# Editing a minibinder against a NadR/Ttd14 AAA domain protein

The target was a NadR/Ttd14 AAA domain-containing protein from Flavobacteriaceae, possibly a single domain of it.

Target sequence: MNPKKVVIAGGPGTGKTTIINKLKEREFLCYDEISRQITLQAREDGIEQLFLTEPLLFSEKLLEGRAKQFIDAENESESVVFLDRGLPDVIAYMDYIGDTYPKHFVETCESHNYDAIFILAPWQEIFYK

Its binding site combined an exposed strand edge with a neighboring, largely hydrophobic surface bordered by a helix. The starting design was an 86-residue minibinder.

Starting sequence: QRRPRYRLVRAARDEDGEPDVVVLRVDLDDPDDPYAGNRVFVFGRARPDSEEAARRRFEAVLDIILDIVENGDEDEDEFEFDLFDV

The predicted pose of the binder on its target:
């Protein structure tokens, strides 16, 4: 049976990192967020501010990396794997900045369904939209 | 209908018995929603944080996540909760 894949998402600096760290302290397998690694690699490749100057390229790399995390999680021996953000967060980001994105972004999200997604956000911000 | 439905699935109370952390399951009807096809849970607070409540909040959040992962999200109690502006 494949492991449950559980995404932890949330706003910056609100507690997502604390929850991920507490899960690790309880010895759960947690996959780390990858956006920093992507921006550091881009800097080595000559793109200083990937997320500012090339937001579609940045998002494509996130999509690829998070899809890989999904597949890797399915191959784990644990009963559950926690992921620090997931595929839908890529589209939520693109929507937030107002950019368009290719159809394969949606198709990738639709073909990779998690067992649960927990969003850490203040009550008022989420329910007043 | 484009607005999500919300179901209260868990609540944690502070030392005074007042709701502190609530967890809602979001029923996503819109196929264009990037989260469609997933079981989505949102955490909220029922009142402004005190410093002490903020420290306990993460333990409550963690415990609820683990409970839902292990036991599912079927309604565990019959708390009535008003969702303003939903």
């Amino acid at each position: 049976m494949n492991p449950k894949k559980v995404v932890i998402a949330g706003g910056p600096g609100t507690g997502k990192t604390t929850i991920i760290n507490k899960l690790k302290e309880r010895e759960f397998l947690c996959y780390d967020e990858i956006s920093r690694q992507i921006t550091l690699q881009a800097r080595e490749d000559g793109i200083e501010q990937l997320f500012l100057t090339e937001p579609l390229l940045f998002s494509e790399k996130l999509l690829e990396g998070r899809a890989k995390q999904f597949i890797d999680a399915e191959n784990e021996s644990e009963s559950v794997v926690f992921l620090d953000r997931g595929l839908p967060d890529v589209i939520a980001y693109m929507d937030y900045i107002g950019d368009t994105y290719p159809k394969h972004f949606v198709e990738t999200c639709e073909s990779h369904n998690y067992d649960a997604i927990f969003i850490l956000a203040p009550w008022q911000e989420i329910f007043y939209k | 209908q484009r607005r999500p439905r919300y179901r209260l699935v868990r609540a944690a109370r502070d030392e005074d018995g007042e709701p502190d952390v609530v967890v809602l399951r979001v029923d996503l009807d819109d196929p264009d929603d990037p989260y469609a096809g997933n079981r989505v849970f949102v955490f909220g607070r029922a009142r402004p944080d005190s410093e002490e409540a903020a420290r306990r909040r993460f333990e409550a959040v963690l415990d609820i996540i683990l409970d839902i992962v292990e036991n599912g999200d079927e309604d565990e109690d019959e708390f009535e909760f008003d969702l303003f502006d939903v």

The binder's third strand paired with the target's backbone at Ile117 and Ile119. Its helix lay across target Ile19, Leu23 and Phe118 and formed salt bridges with target Lys22 and Arg26.

All structures and effects on binding described here came from computation, not experiment. Each step edited the reference, meaning the best design so far, and was compared with it.

## The strand pairing and the end of the helix

Step 1 changed binder Arg39 to Lys and Val69 to Phe, and the pair was computed to be unfavorable. Lys39, in the loop before the strand, kept the backbone pairing with target Ile117 but lost arginine's hydrogen bond to the backbone of target Asp115. On the helix, Val69 had packed against target Val6 and Phe118 and hydrogen-bonded through its backbone to Lys4. The bulkier Phe69 rested on target Lys4 and Val80 instead. Either change could have been responsible, and neither was kept.

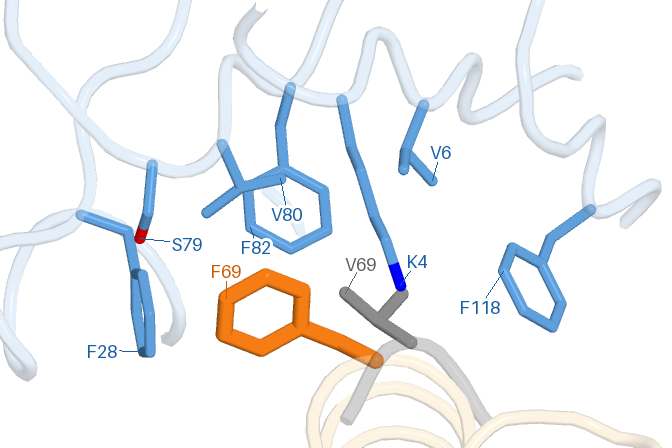
Val69 to Phe is shown near target Lys4, Val6, Val80 and Phe118, with the old side chain gray, the new one orange and target residues blue. In every panel, a dashed line is a polar contact in that particular model; the text counts only contacts that most of the models share.

Step 2, Val42 to Thr with Ile68 to Phe, left predicted binding about the same. On the binder strand, Thr42 traded packing against target Ile126 for a hydrogen bond to the backbone of Ile119. On the helix, Phe68 kept the contact with target Phe118 and added Ala116. Binder Leu66 gained target Leu23, but binder Val69 lost target Val6 and Phe118. Gains and losses may have canceled, and the reference stood.

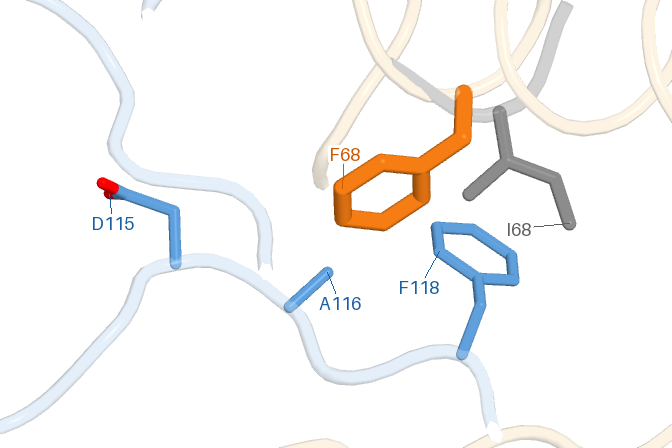
Ile68 to Phe is shown with target Asp115, Ala116 and Phe118.

In step 3, Val86 to Leu was computed to be neutral. This last residue of the binder had made no steady target contact, and leucine only grazed target Phe127, probably burying too little surface to matter. Valine stayed.

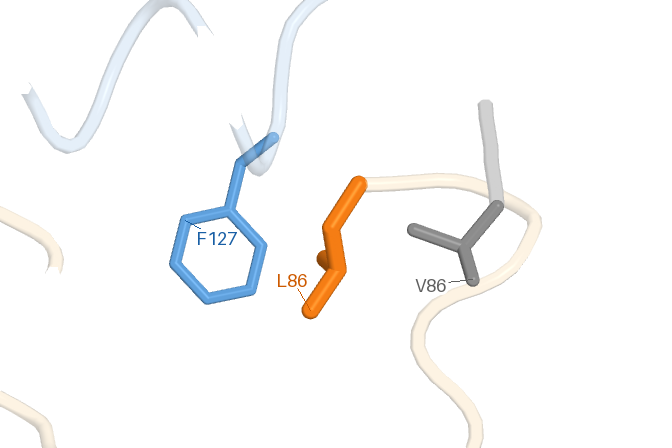
Val86 to Leu is shown near target Phe127, with the old binder laid onto the new pose.

## The helix face and its surroundings

With Glu59 to Met in step 4, the design was predicted to bind better and became the reference. Glu59, on the binder helix, had formed salt bridges with target Lys22 and Arg26. Methionine gave these up and packed against Lys22. Lysine has a long hydrocarbon stem that can support such packing, while exposed salt bridges often contribute little because water competes for both charges. That trade may explain the gain in this setting.

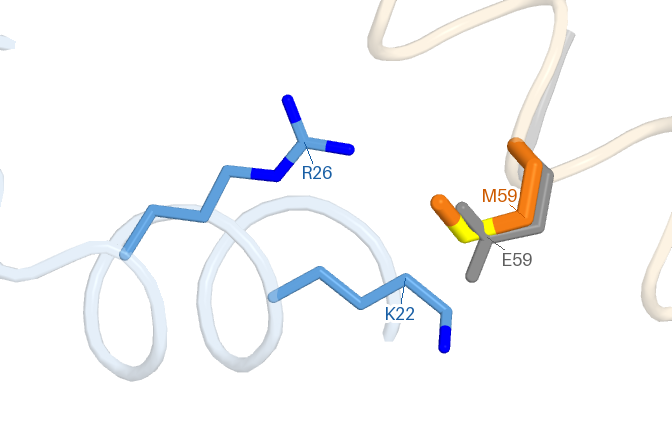
Glu59 to Met is shown with target Lys22 and Arg26.

Step 5 changed Val69 to Ile, which was computed to be unfavorable and was dropped. Isoleucine kept valine's contacts with target Lys4, Val6 and Phe118 and also reached Phe82, but binder Leu66 lost its own contact with Phe82. Even one extra methylene may have crowded the end of the helix, so that one contact came at a neighbor's expense.

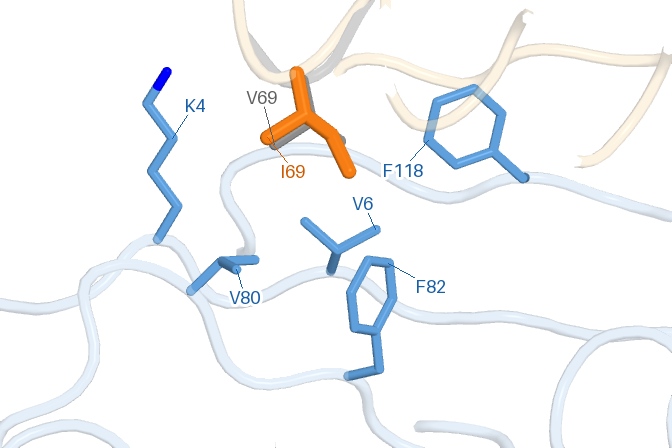
Val69 to Ile is shown among target Lys4, Val6, Val80, Phe82 and Phe118.

Step 6 combined Ala46 to Leu with Glu70 to Tyr, and the design was predicted to bind worse. Both original residues had only brushed the target. Leu46, on the binder strand, now packed against target Trp123, and Tyr70, on the helix, against target Phe28 and Val80. However, binder Arg45 lost its packing on Trp123. That displacement may have outweighed the added hydrophobic contact, though the edits were not separated. Both were discarded.

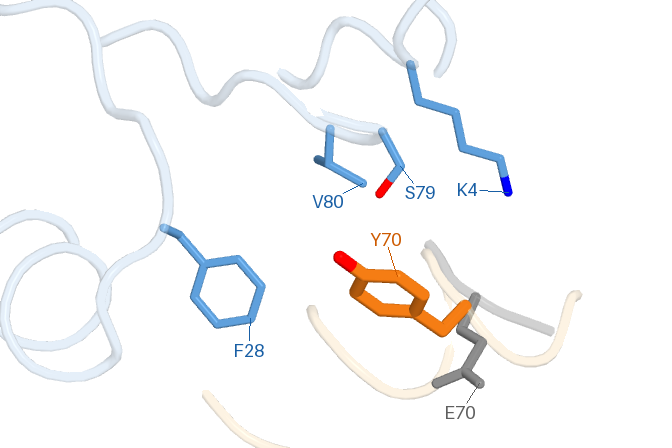
Glu70 to Tyr is shown with target Lys4, Phe28, Ser79 and Val80.

Val69 to Pro and Phe84 to Tyr, made together in step 7, were computed to be strongly unfavorable and were not kept. Pro69 retained valine's contacts, and loop residue 84 skimmed target Ile126 both before and after. Further along the interface, binder Phe43 gained target Trp123, while binder Met59 lost target Lys22 and binder Leu66 lost target Arg26. Proline lacks the backbone NH that a helix needs, so it may have disturbed how the helix sat, but it was not tested alone.

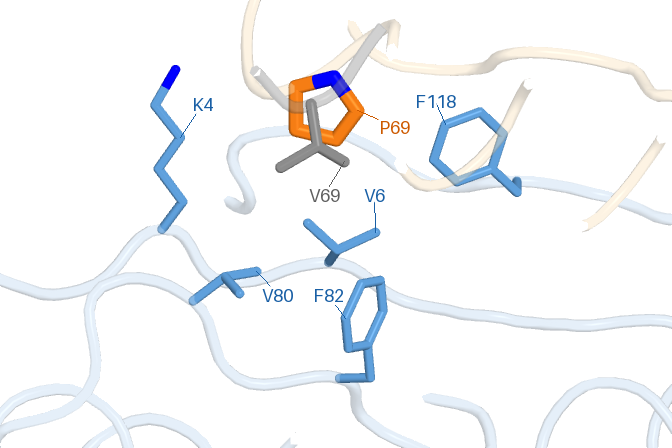
Val69 to Pro is shown among target Lys4, Val6, Val80, Phe82 and Phe118.

## The strand, the middle of the helix and the rim

Step 8 changed Gly44 to Ile and Leu62 to Val. The pair was computed to be favorable, and both edits entered the reference. Gly44 had made only glancing contact with target Ile126, whereas Ile44 packed against target Gln124, and binder Arg45 gained target Leu120. On the helix, Val62 kept leucine's contacts with target Lys22 and Arg26 but exchanged Leu23 for Ile19. A beta-branched residue suits a strand better than glycine does, and the shorter valine may have let the helix settle differently. The credit could not be divided.

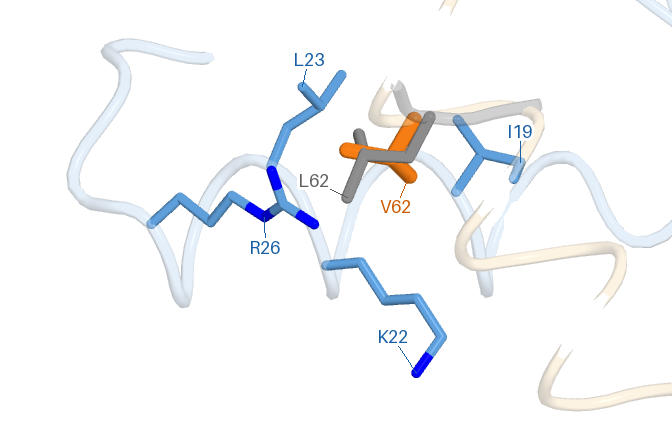
Leu62 to Val is shown with target Ile19, Lys22, Leu23 and Arg26.

Step 9, Phe58 to Arg, made no appreciable difference to predicted binding. The ring, on the binder helix, had touched target Gly15, Thr18, Ile19, Lys22 and Trp123. Arginine kept only Thr18 and Ile19, presumably through its aliphatic stem. The contacts did not explain why that loss cost so little. Phenylalanine was retained.

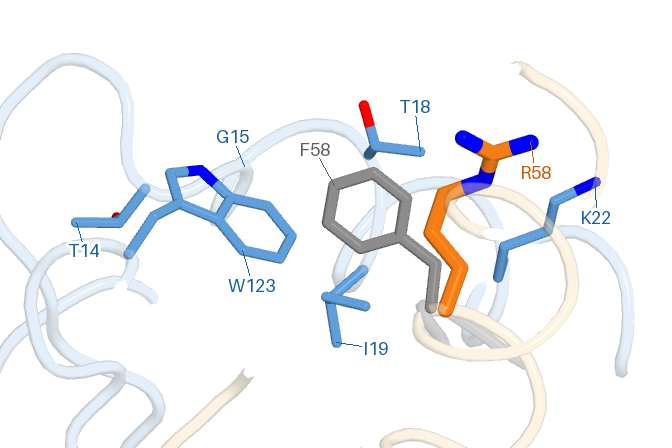
Phe58 to Arg is shown with target Thr14, Gly15, Thr18, Ile19, Lys22 and Trp123.

For Pro31 to Lys in step 10, the computed effect was negligible. The proline, in a binder loop, had just reached target Glu110. Lysine might have paired with that acid, but it made no steady target contact and was not adopted.

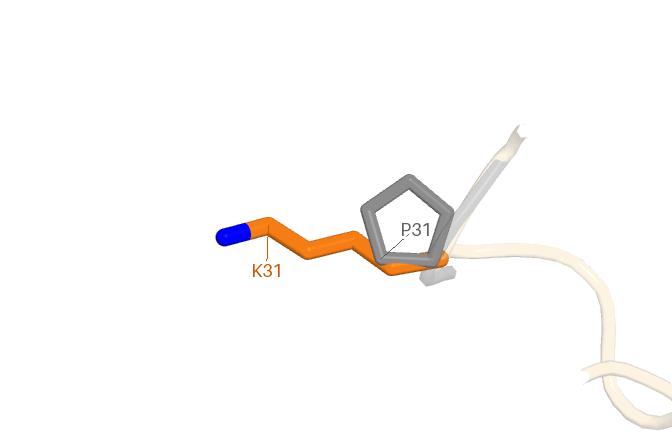
Pro31 to Lys is shown, with no target residue close enough to be drawn.

After Ile44 to Lys in step 11, the design was predicted to bind about as well as the reference. Both side chains packed against target Gln124, suggesting that this strand position needed neither branching nor a wholly nonpolar side chain. Isoleucine remained.

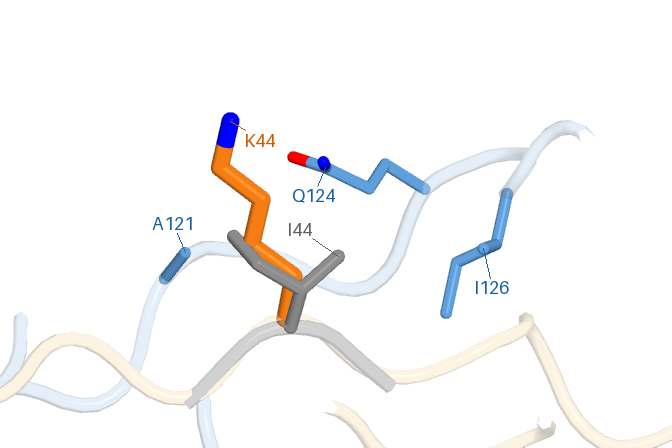
Ile44 to Lys is shown with target Ala121, Gln124 and Ile126.

## The outer loops and the main contact faces

Step 12 paired Glu18 to Arg with Met59 to Glu, and predicted binding was essentially unchanged. Arg18 brought a previously unengaged loop position onto target Tyr128, and binder Val22 gained target Phe127. Glu59 restored the salt bridges with target Lys22 and Arg26 while also packing on Lys22. The new loop contacts may have offset the removal of methionine, or glutamate may have served equally well once it packed too. The reference kept Glu18 and Met59.

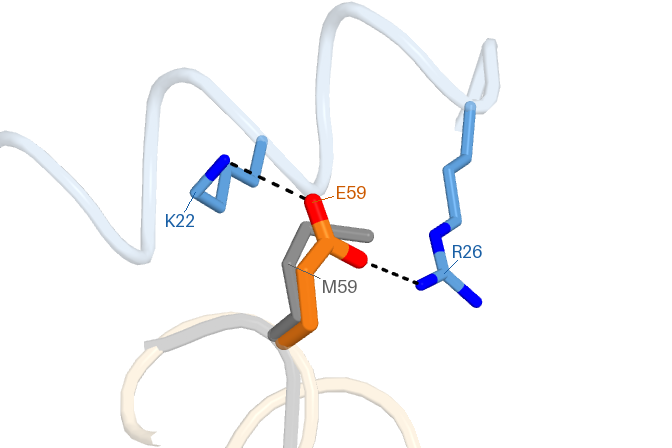
Met59 to Glu is shown with target Lys22 and Arg26.

In step 13, Leu66 to Ala with Ile68 to Phe was predicted to bind worse, and both helix edits were dropped. Leu66 had spanned target Leu23, Arg26, Phe28 and Phe82, of which alanine reached only Phe28. Phe68 again added target Ala116, and binder Val69 again left target Val6 and Phe118, this time for Phe28 and Phe82. Binder Pro19 gained a backbone hydrogen bond to target Tyr128. Since Phe68 had been tolerated alongside Thr42 in step 2, the lost leucine packing was the likelier cause, although this was not isolated.

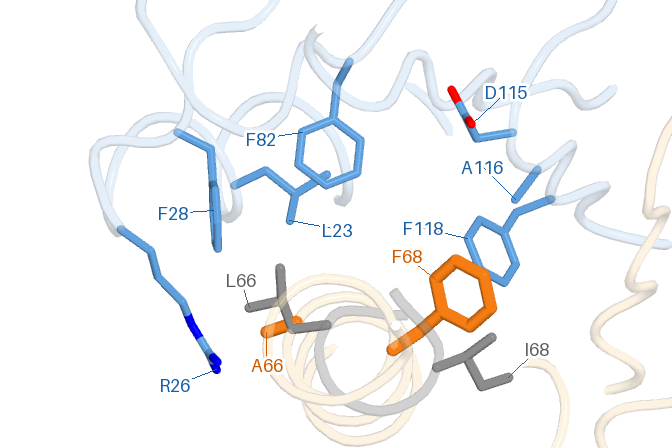
Leu66 to Ala and Ile68 to Phe are shown with target Leu23, Arg26, Phe28, Phe82, Asp115, Ala116 and Phe118.

Asp85 to Asn, in step 14, was computed to be neutral and was not kept. Neither residue in the binder's tail held a steady target contact, so the charge probably mattered little. Binder Val69 lost its contact with target Val80 at no evident cost.

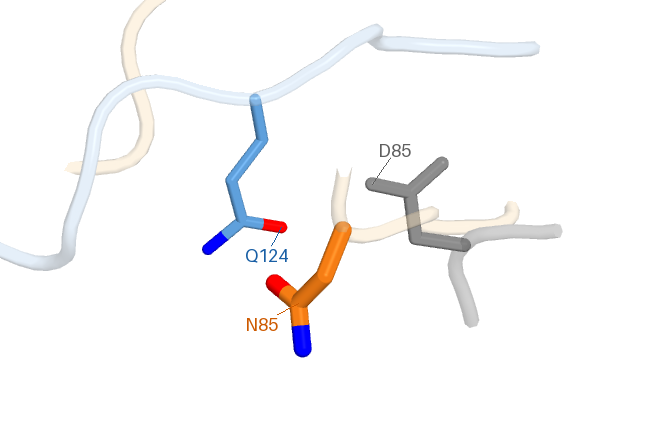
Asp85 to Asn is shown near target Gln124, with the old binder laid onto the new pose.

Step 15 changed Asp82 to Glu, with little effect on predicted binding. Aspartate had no steady partner on the target, and the longer acid only brushed target Phe127 without forming a charge pair. The reference stood.

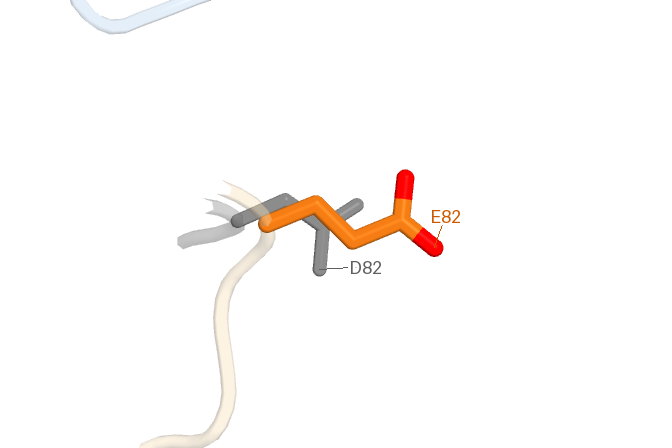
Asp82 to Glu is shown, with no target residue close enough to be drawn.

Step 16 changed Ile44 to Gly and Arg45 to Glu, and the design was predicted to bind far worse. Arg45, on the binder strand, had hydrogen-bonded to the backbones of target Thr14 and Ala121, packed against Leu120 and Trp123, and paired its backbone with Gln124. Glu45 made only a backbone pairing with target Trp123, and Gly44 lost the packing on Gln124. Binder Arg47 and Pro48 also lost their hold on this target loop, although binder Val22 gained target Trp123 and Phe127. Glutamate's side chain cannot donate hydrogen bonds as arginine's does, which probably mattered, but the glycine may have contributed. Neither edit was kept.

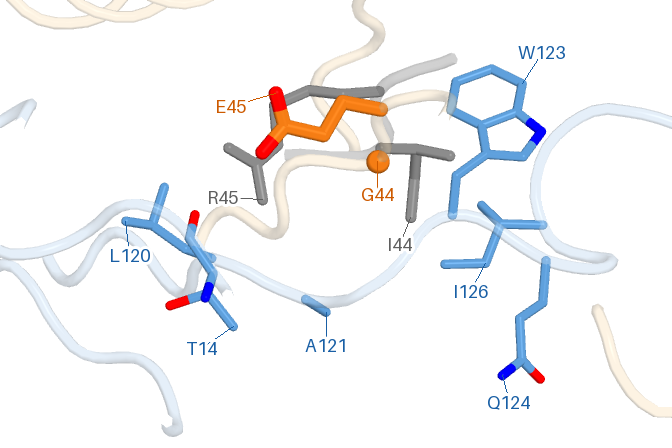
Arg45 to Glu and Ile44 to Gly are shown with target Thr14, Leu120, Ala121, Trp123, Gln124 and Ile126.

## What this target wants from a binder

The best design came from step 8 and carried Gly44 to Ile, Glu59 to Met and Leu62 to Val. It was predicted to bind far better than the starting design, and its interface was modelled with confidence.

Final sequence: QRRPRYRLVRAARDEDGEPDVVVLRVDLDDPDDPYAGNRVFVFIRARPDSEEAARRRFMAVVDIILDIVENGDEDEDEFEFDLFDV

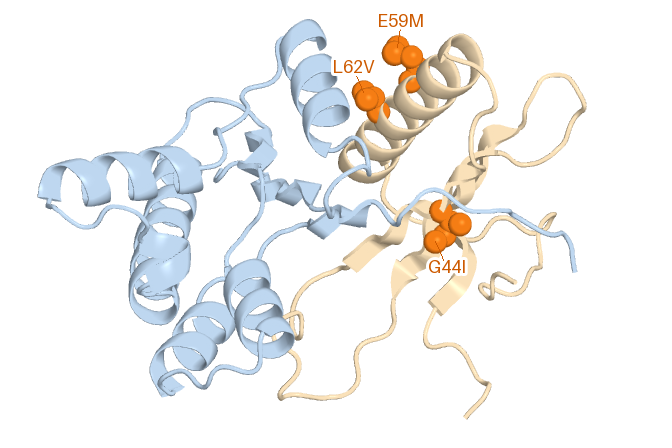
The whole final complex is shown with the target pale blue, the binder pale orange and the side chains that differ from the start as orange spheres.

The predictions favored a strand paired with the target's edge from Ile117 to Ala121. Binder Phe41 and Phe43 covered target Phe118, and binder Tyr35 hydrogen-bonded to target Asp89, though these positions were never varied. Arginine appeared well suited to binder position 45, offering both hydrogen-bond donors and a stem to pack on target Trp123. At position 44, isoleucine and lysine served equally well.

On the binder helix, the predictions favored nonpolar side chains of fitting size: Leu66 against target Leu23, Phe28 and Phe82, the compact Val69 against target Val6 and Phe118, and Val62, as introduced with Ile44. Position 59 appeared to benefit from packing on target Lys22 more than from salt bridges alone, while position 58 tolerated arginine.

The predictions argued against enlarging Val69 or adding bulk that displaced a neighbor's contacts. They also disfavored the combinations that put proline in the helix, shortened Leu66 or replaced Arg45 with an acid. Edits at binder loop positions 31, 82, 85 and 86 offered no computed gain.